The target is an SMI1/KNR4 family protein from Pseudomonadota.

Target sequence: MATEDILVGVDLALKNGCQIDLAGEKSLDLIKKAEITLELKFPPSYKEFLHVFGCGDIAGHEFYGITGSDFTNSGIPDAVWITVRERIDSNLPRQFLIIGEQGNGAYYVLNCECEGAECPVILWWPGLSQADQIKDAEILAQDFGSFFVELIKSSL

Starting minibinder sequence: MREKIAFLRRKAEYYDLKSLRGVNAFLRDVKRVAGFKLDRVGRIAEEFLEYYRDYDKREKRRVLMEAIERRAA

Predicted structure:
Amino acid sequence: MATEDILVGVDLALKNGCQIDLAGEKSLDLIKKAEITLELKFPPSYKEFLHVFGCGDIAGHEFYGITGSDFTNSGIPDAVWITVRERIDSNLPRQFLIIGEQGNGAYYVLNCECEGAECPVILWWPGLSQADQIKDAEILAQDFGSFFVELIKSSL
Amino acid sequence: MREKIAFLRRKAEYYDLKSLRGVNAFLRDVKRVAGFKLDRVGRIAEEFLEYYRDYDKREKRRVLMEAIERRAA
Repeated sequence: MATEDILVGVDLALKNGCQIDLAGEKSLDLIKKAEITLELKFPPSYKEFLHVFGCGDIAGHEFYGITGSDFTNSGIPDAVWITVRERIDSNLPRQFLIIGEQGNGAYYVLNCECEGAECPVILWWPGLSQADQIKDAEILAQDFGSFFVELIKSSL
Repeated sequence: MREKIAFLRRKAEYYDLKSLRGVNAFLRDVKRVAGFKLDRVGRIAEEFLEYYRDYDKREKRRVLMEAIERRAA
């Protein structure tokens, strides 16, 4: 189950002695506020990550999430803030939710077309046209849970 | 190194530098992109939070980048 992968990933990082810096639990009401703000329904595995861990760094990978209740006076690693900001600055497609960055200018995004089902993690490049983003979409994982585990594994 | 610092200057604007979590997230990006050792990043974070906590976001970004550049030399 994609939601169970969140615990698998953290357990794997702990077993390998990795640094872990997680913000901690976020309420379901706050997650709903984030969904309303972005006009998106988040996939279950990402909601589980937000609910249990909020946001944070695991094994050197920064996973954006919810940092507080004020999404407007904020910034990275607040996923809501950066998603809204990049909709404005770089025409991020409305269905994309930014969950991290690759470090070379590309963002990791969830393609939230699936109305609350699990959805793929895609590599998104600011500066590509919307048509080119769709045409050149690179799927990195079938869901957030798989992405989470795979990214943690990559630095072990 | 100049290209990596220029990239980080652009990205610094997007971080929540009013909070420890946002500063630490930025400094982890600095470590990953520029290759700084963990203890160097920690010292930058301590200096920043101790001396600049009351600066607005624009000033925090400037001061943080100057500290990074000084230590990159």

All structures and outcomes here are computed predictions rather than measurements, and real binding may differ.

Problem: The starting design is the first template. Binder Gly22, in helix 2, only grazes target Ile76 and Pro77. What does G22M do?

Solution: It is expected to reduce affinity, and the template stays. No reliable complex emerges, possibly because a long side chain has too little room here.

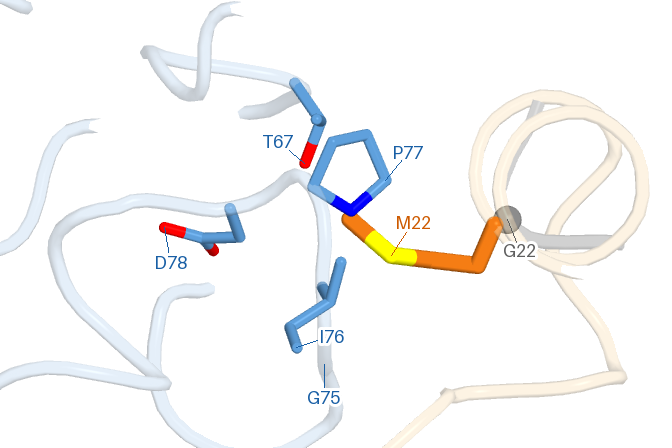
G22M laid onto the template's pose near target Ile76 and Pro77, with the old residue gray, the new one orange and target residues blue. In every panel, a dashed line is a polar contact in that particular model; some don't hold up in repeat predictions, and the text doesn't count them.

Problem: In helix 2, binder Arg21 forms a salt bridge with target Asp21, hydrogen-bonds to its backbone and rests against target Ala23 and Pro77. How does R21W fare?

Solution: The modelled interaction gets weaker, so Arg21 remains. The variant's placement is uncertain; tryptophan gives up the charge pairing and may be too bulky.

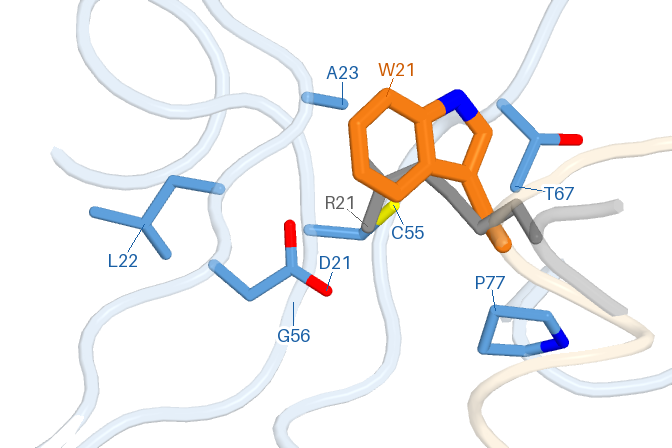
R21W beside target Asp21, Ala23 and Pro77.

Problem: Tyr15, in the binder's loop, leans on target Ile76 and hydrogen-bonds to target Glu101. What follows from Y15R?

Solution: This change is predicted to diminish binding and is dropped. The binder finds no dependable position. Arginine could pair with glutamate but probably replaces the ring's packing poorly.

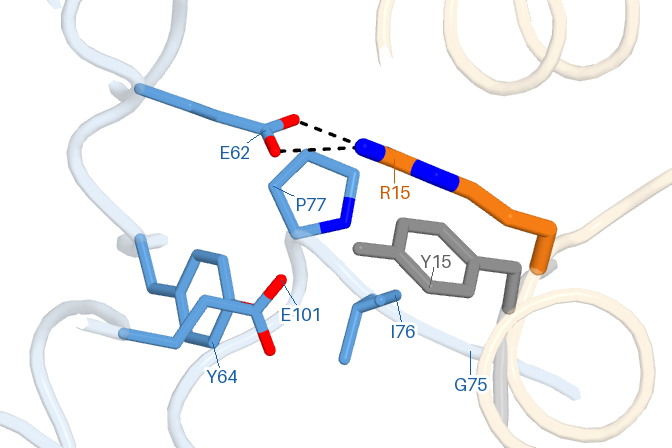
Y15R near target Tyr64, Ile76 and Glu101.

Problem: G22F/R28Y changes binder Gly22, next to target Ile76 and Pro77, along with Arg28 in the same helix, which forms salt bridges with target Asp21, Asp57 and Glu62. What happens?

Solution: Predicted affinity falls, and neither change is kept. The complex is uncertain. Crowding at position 22, lost charge at 28, or both could be responsible.

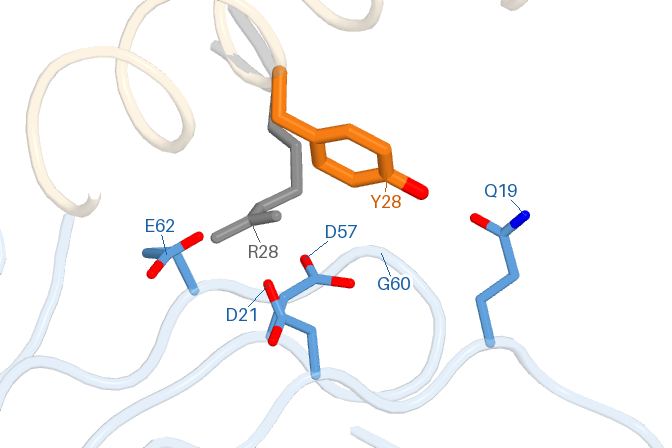
R28Y laid onto the template's pose near target Asp21, Asp57 and Glu62.

Problem: Y15L puts an aliphatic side chain where binder Tyr15 meets target Ile76 and Glu101. How does it compare with the template?

Solution: Leucine is expected to reduce affinity, so tyrosine stays. No trustworthy arrangement is found, suggesting that hydrophobicity alone cannot replace the ring and its hydroxyl.

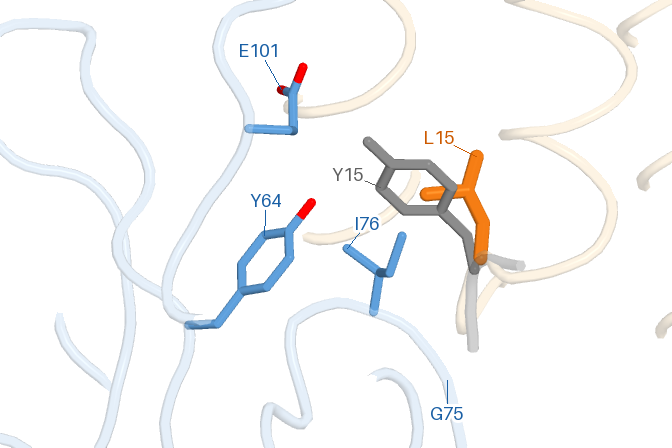
Y15L near target Ile76 and Glu101.

Problem: Binder Phe7, in helix 1, lies against the target loop of Gly103, Asn104 and Gly105. What is the effect of F7D?

Solution: The modelled interaction weakens, and the template is unchanged. The new contacts are unclear, but a small charged group probably covers this glycine-rich surface poorly.

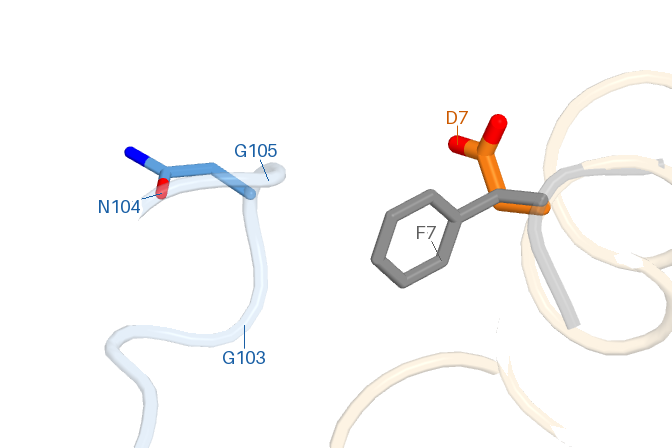
F7D laid onto the template's pose beside target Gly103, Asn104 and Gly105.

Problem: From helix 1, binder Lys11 makes a salt bridge with target Glu101 and a hydrogen bond with target Tyr107. What does K11E bring?

Solution: Reversing the charge is predicted to diminish binding, so lysine remains. The variant cannot be placed reliably, plausibly because it repels target Glu101.

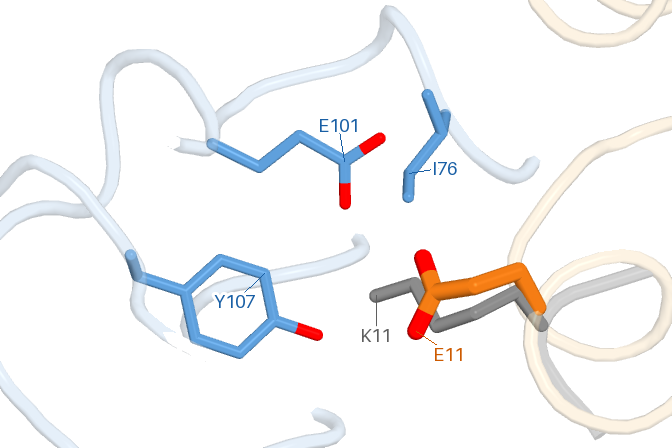
K11E laid onto the template's pose near target Glu101 and Tyr107.

Problem: Y15E makes binder Tyr15, the partner of target Ile76 and Glu101, acidic. How does this round go?

Solution: Expected affinity drops, and the change is discarded. Again the geometry is unresolved. Repulsion may contribute, but all the replacements share the loss of tyrosine's ring and hydroxyl.

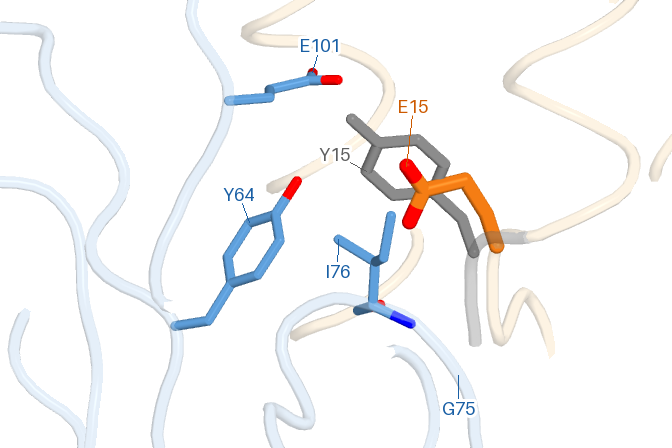
Y15E laid onto the template's pose near target Ile76 and Glu101.

Problem: Binder Asn24, in helix 2, has no lasting contact with the target. What does N24K do?

Solution: It is predicted to boost binding greatly, and this variant becomes the template. Lys24 forms a salt bridge with target Asp21. Its length and positive charge likely let it engage an acid that asparagine does not reach.

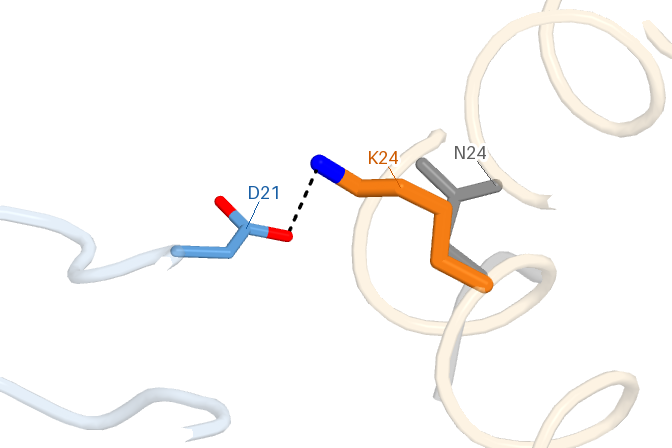
N24K with target Asp21.

Problem: In this template, binder Phe7 touches target Gly105, while Lys18 in the binder's loop hydrogen-bonds to target Asn73. How does F7L/K18F fare?

Solution: Predicted affinity is about the same, so the template stays. Leu7 rests on target Asn104, and Phe18 has no regular partner. Elsewhere, binder Val33 meets target Gly103, and binder Lys57 nears the similarly charged target Arg85. Gains and losses may cancel.

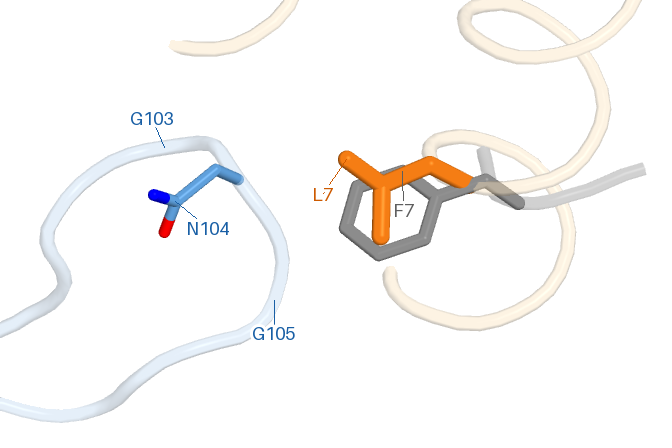
F7L beside target Gly103, Asn104 and Gly105.

Problem: F7Y/R21I changes binder Phe7, against target Gly105, and binder Arg21, which contacts target Asp21, Ala23 and Pro77. What is the result?

Solution: The modelled interaction gets stronger, and both changes join the template. Tyr7 hydrogen-bonds to target Glu101 and touches Gly103, while Ile21 nestles against target Cys55, Thr67 and Pro77. With binder Lys24 available to pair with target Asp21, position 21 may be free to trade charge for compact hydrophobic packing. Neither change can be credited alone.

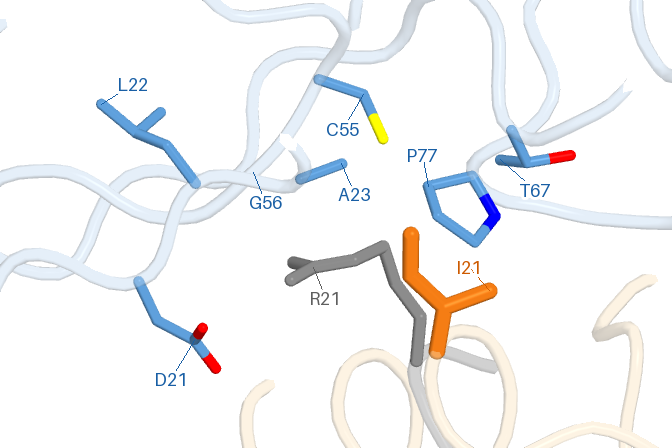
R21I among target Asp21, Cys55, Thr67 and Pro77.

Problem: Asp16 in the binder's loop sits against target Ser74 and Gly75 and shares a backbone hydrogen bond with target Ile76. Binder Ala25, in helix 2, touches target Glu62 and Pro77. What does D16L/A25V do?

Solution: The pair is expected to reduce affinity sharply and is dropped. No convincing complex results. Leucine may disturb the loop or valine may crowd the target; this round cannot separate them.

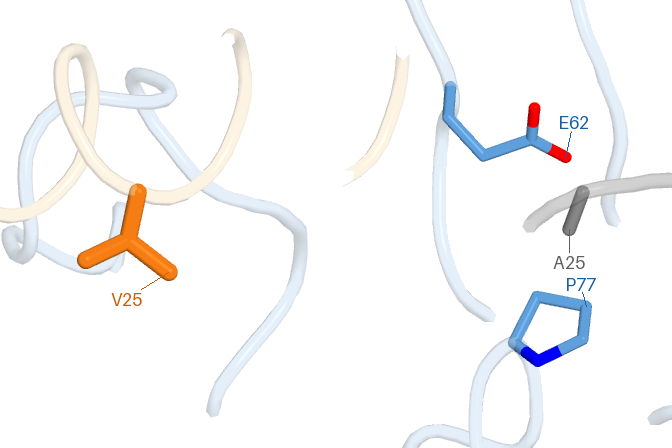
A25V laid onto the template's pose near target Glu62 and Pro77.

Problem: D16P changes only binder Asp16, whose backbone pairs with that of target Ile76. What happens?

Solution: The modelled interaction gets much weaker, so Asp16 stays. Pro16 still touches target Ser74 and Gly75, but the backbone bond disappears, consistent with proline's lack of an amide hydrogen. Binder Tyr14, Tyr15 and Lys18 also lose their hydrogen bonds to target Asp89, Glu101 and Asn73, respectively, suggesting that the loop shifts without aspartate.

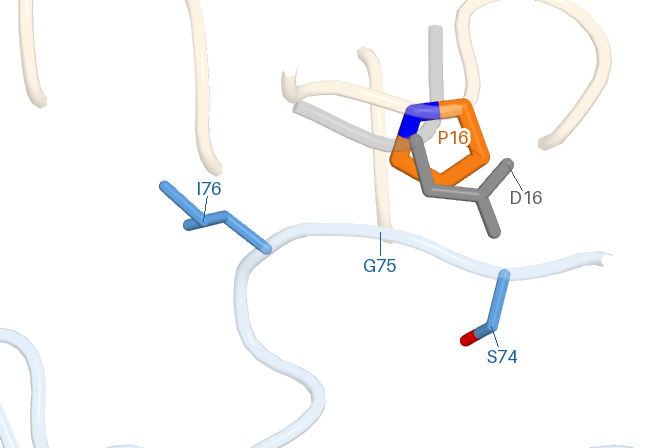
D16P beside target Ser74, Gly75 and Ile76.

Problem: How does D16L fare alone, replacing binder Asp16 alongside target Ser74, Gly75 and Ile76?

Solution: It is predicted to diminish binding greatly and is not kept. The variant has no well-defined placement. Leucine retains an amide hydrogen, so aspartate's side chain probably matters too, perhaps by shaping the loop. This change could account for the D16L/A25V result, leaving the effect of A25V unknown.

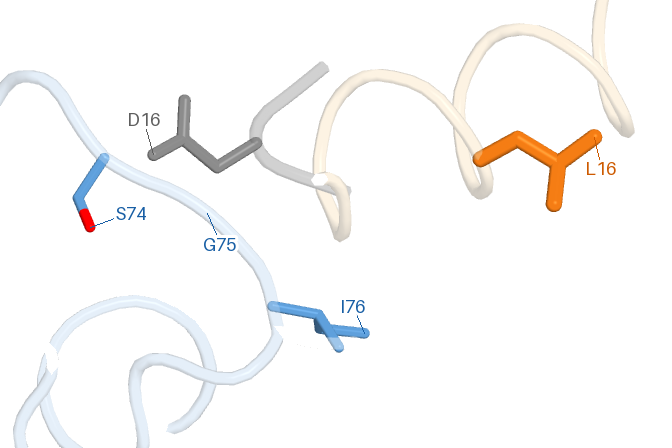
D16L laid onto the template's pose beside target Ser74, Gly75 and Ile76.

Problem: Binder Asp29, in helix 2, lies near target Glu101, which is also negative. What follows from D29L?

Solution: The change is expected to enhance affinity and enters the template. Leu29 presses against target Glu101, and binder Tyr7 gains contact with target Gly105. Replacing repulsion with packing is the likely benefit.

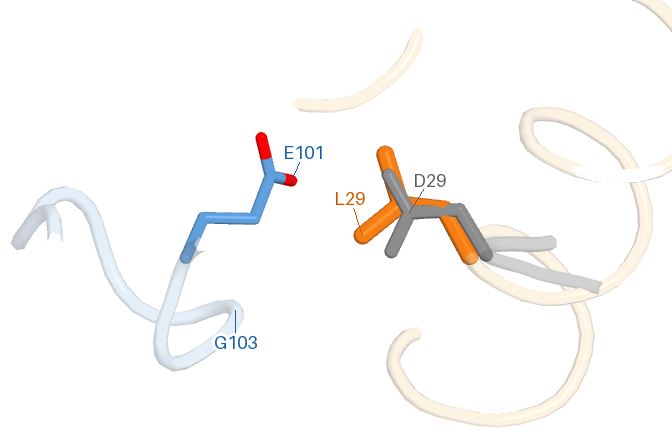
D29L near target Glu101 and Gly103.

Problem: Binder Tyr7 now covers target Gly103, Asn104 and Gly105, hydrogen-bonding to the last one's backbone. Binder Arg28 still pairs with target Asp21, Asp57 and Glu62. How does Y7V/R28F compare?

Solution: Predicted affinity falls steeply, and the template stands. Val7 makes no persistent contact, and Phe28 rests on target Asp57 and Gly60 without salt bridges. Lost loop coverage and lost charge may both contribute.

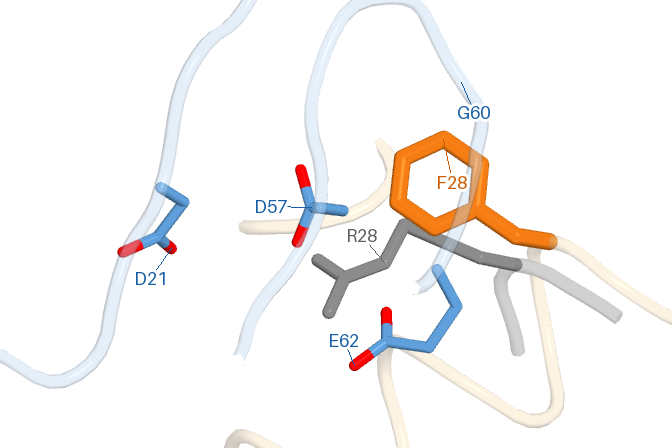
R28F among target Asp21, Asp57, Gly60 and Glu62.

Problem: Y7W enlarges the ring that binder Tyr7 lays across target Gly103, Asn104 and Gly105. What does it do?

Solution: The modelled interaction is essentially unchanged, and tyrosine stays. Trp7 touches target Gly103 and Gly105 without the hydrogen bond, a loss its broader ring may offset.

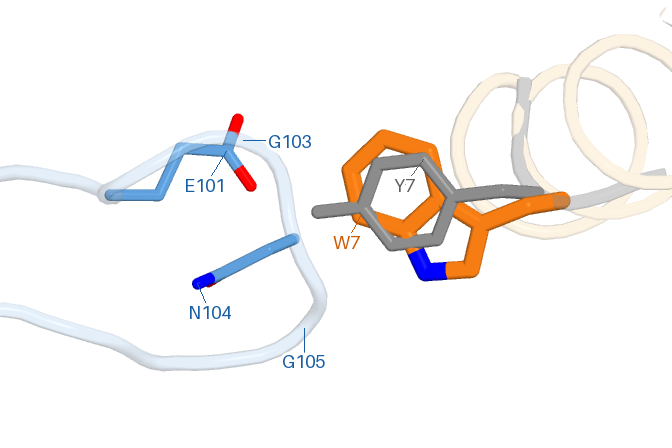
Y7W beside target Gly103, Asn104 and Gly105.

The best design of the series carries F7Y/R21I/N24K/D29L and is predicted to bind far more strongly than the start.

Final sequence: MREKIAYLRRKAEYYDLKSLIGVKAFLRLVKRVAGFKLDRVGRIAEEFLEYYRDYDKREKRRVLMEAIERRAA

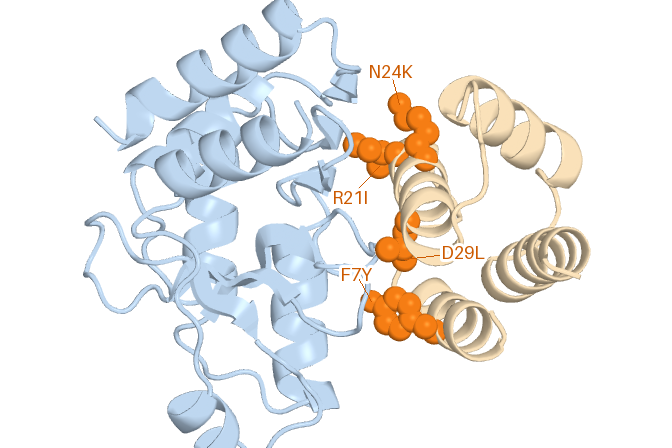
The final complex, with the target pale blue, the binder pale orange and side chains that differ from the start as orange spheres.

The predictions favor a binder that meets this target's acids with positive charge: Lys11 at target Glu101, Lys24 at target Asp21, and Arg28 among target Asp21, Asp57 and Glu62. They disfavor acids at binder positions 7, 11, 15 and 29. Leucine suits position 29, and a sizeable uncharged side chain such as tyrosine suits position 7, over the target's glycine-rich loop.

Around target Ile76, the modelled interface rests on binder Tyr15 and Asp16, where every replacement tried is unfavorable, and on the untested Tyr14, which also reaches target Trp81, Ile82, Arg85 and Asp89. Near target Pro77, the favored design keeps compact residues, binder Ile21, Gly22 and Ala25, and the predictions argue against tryptophan at 21 or a large side chain at 22.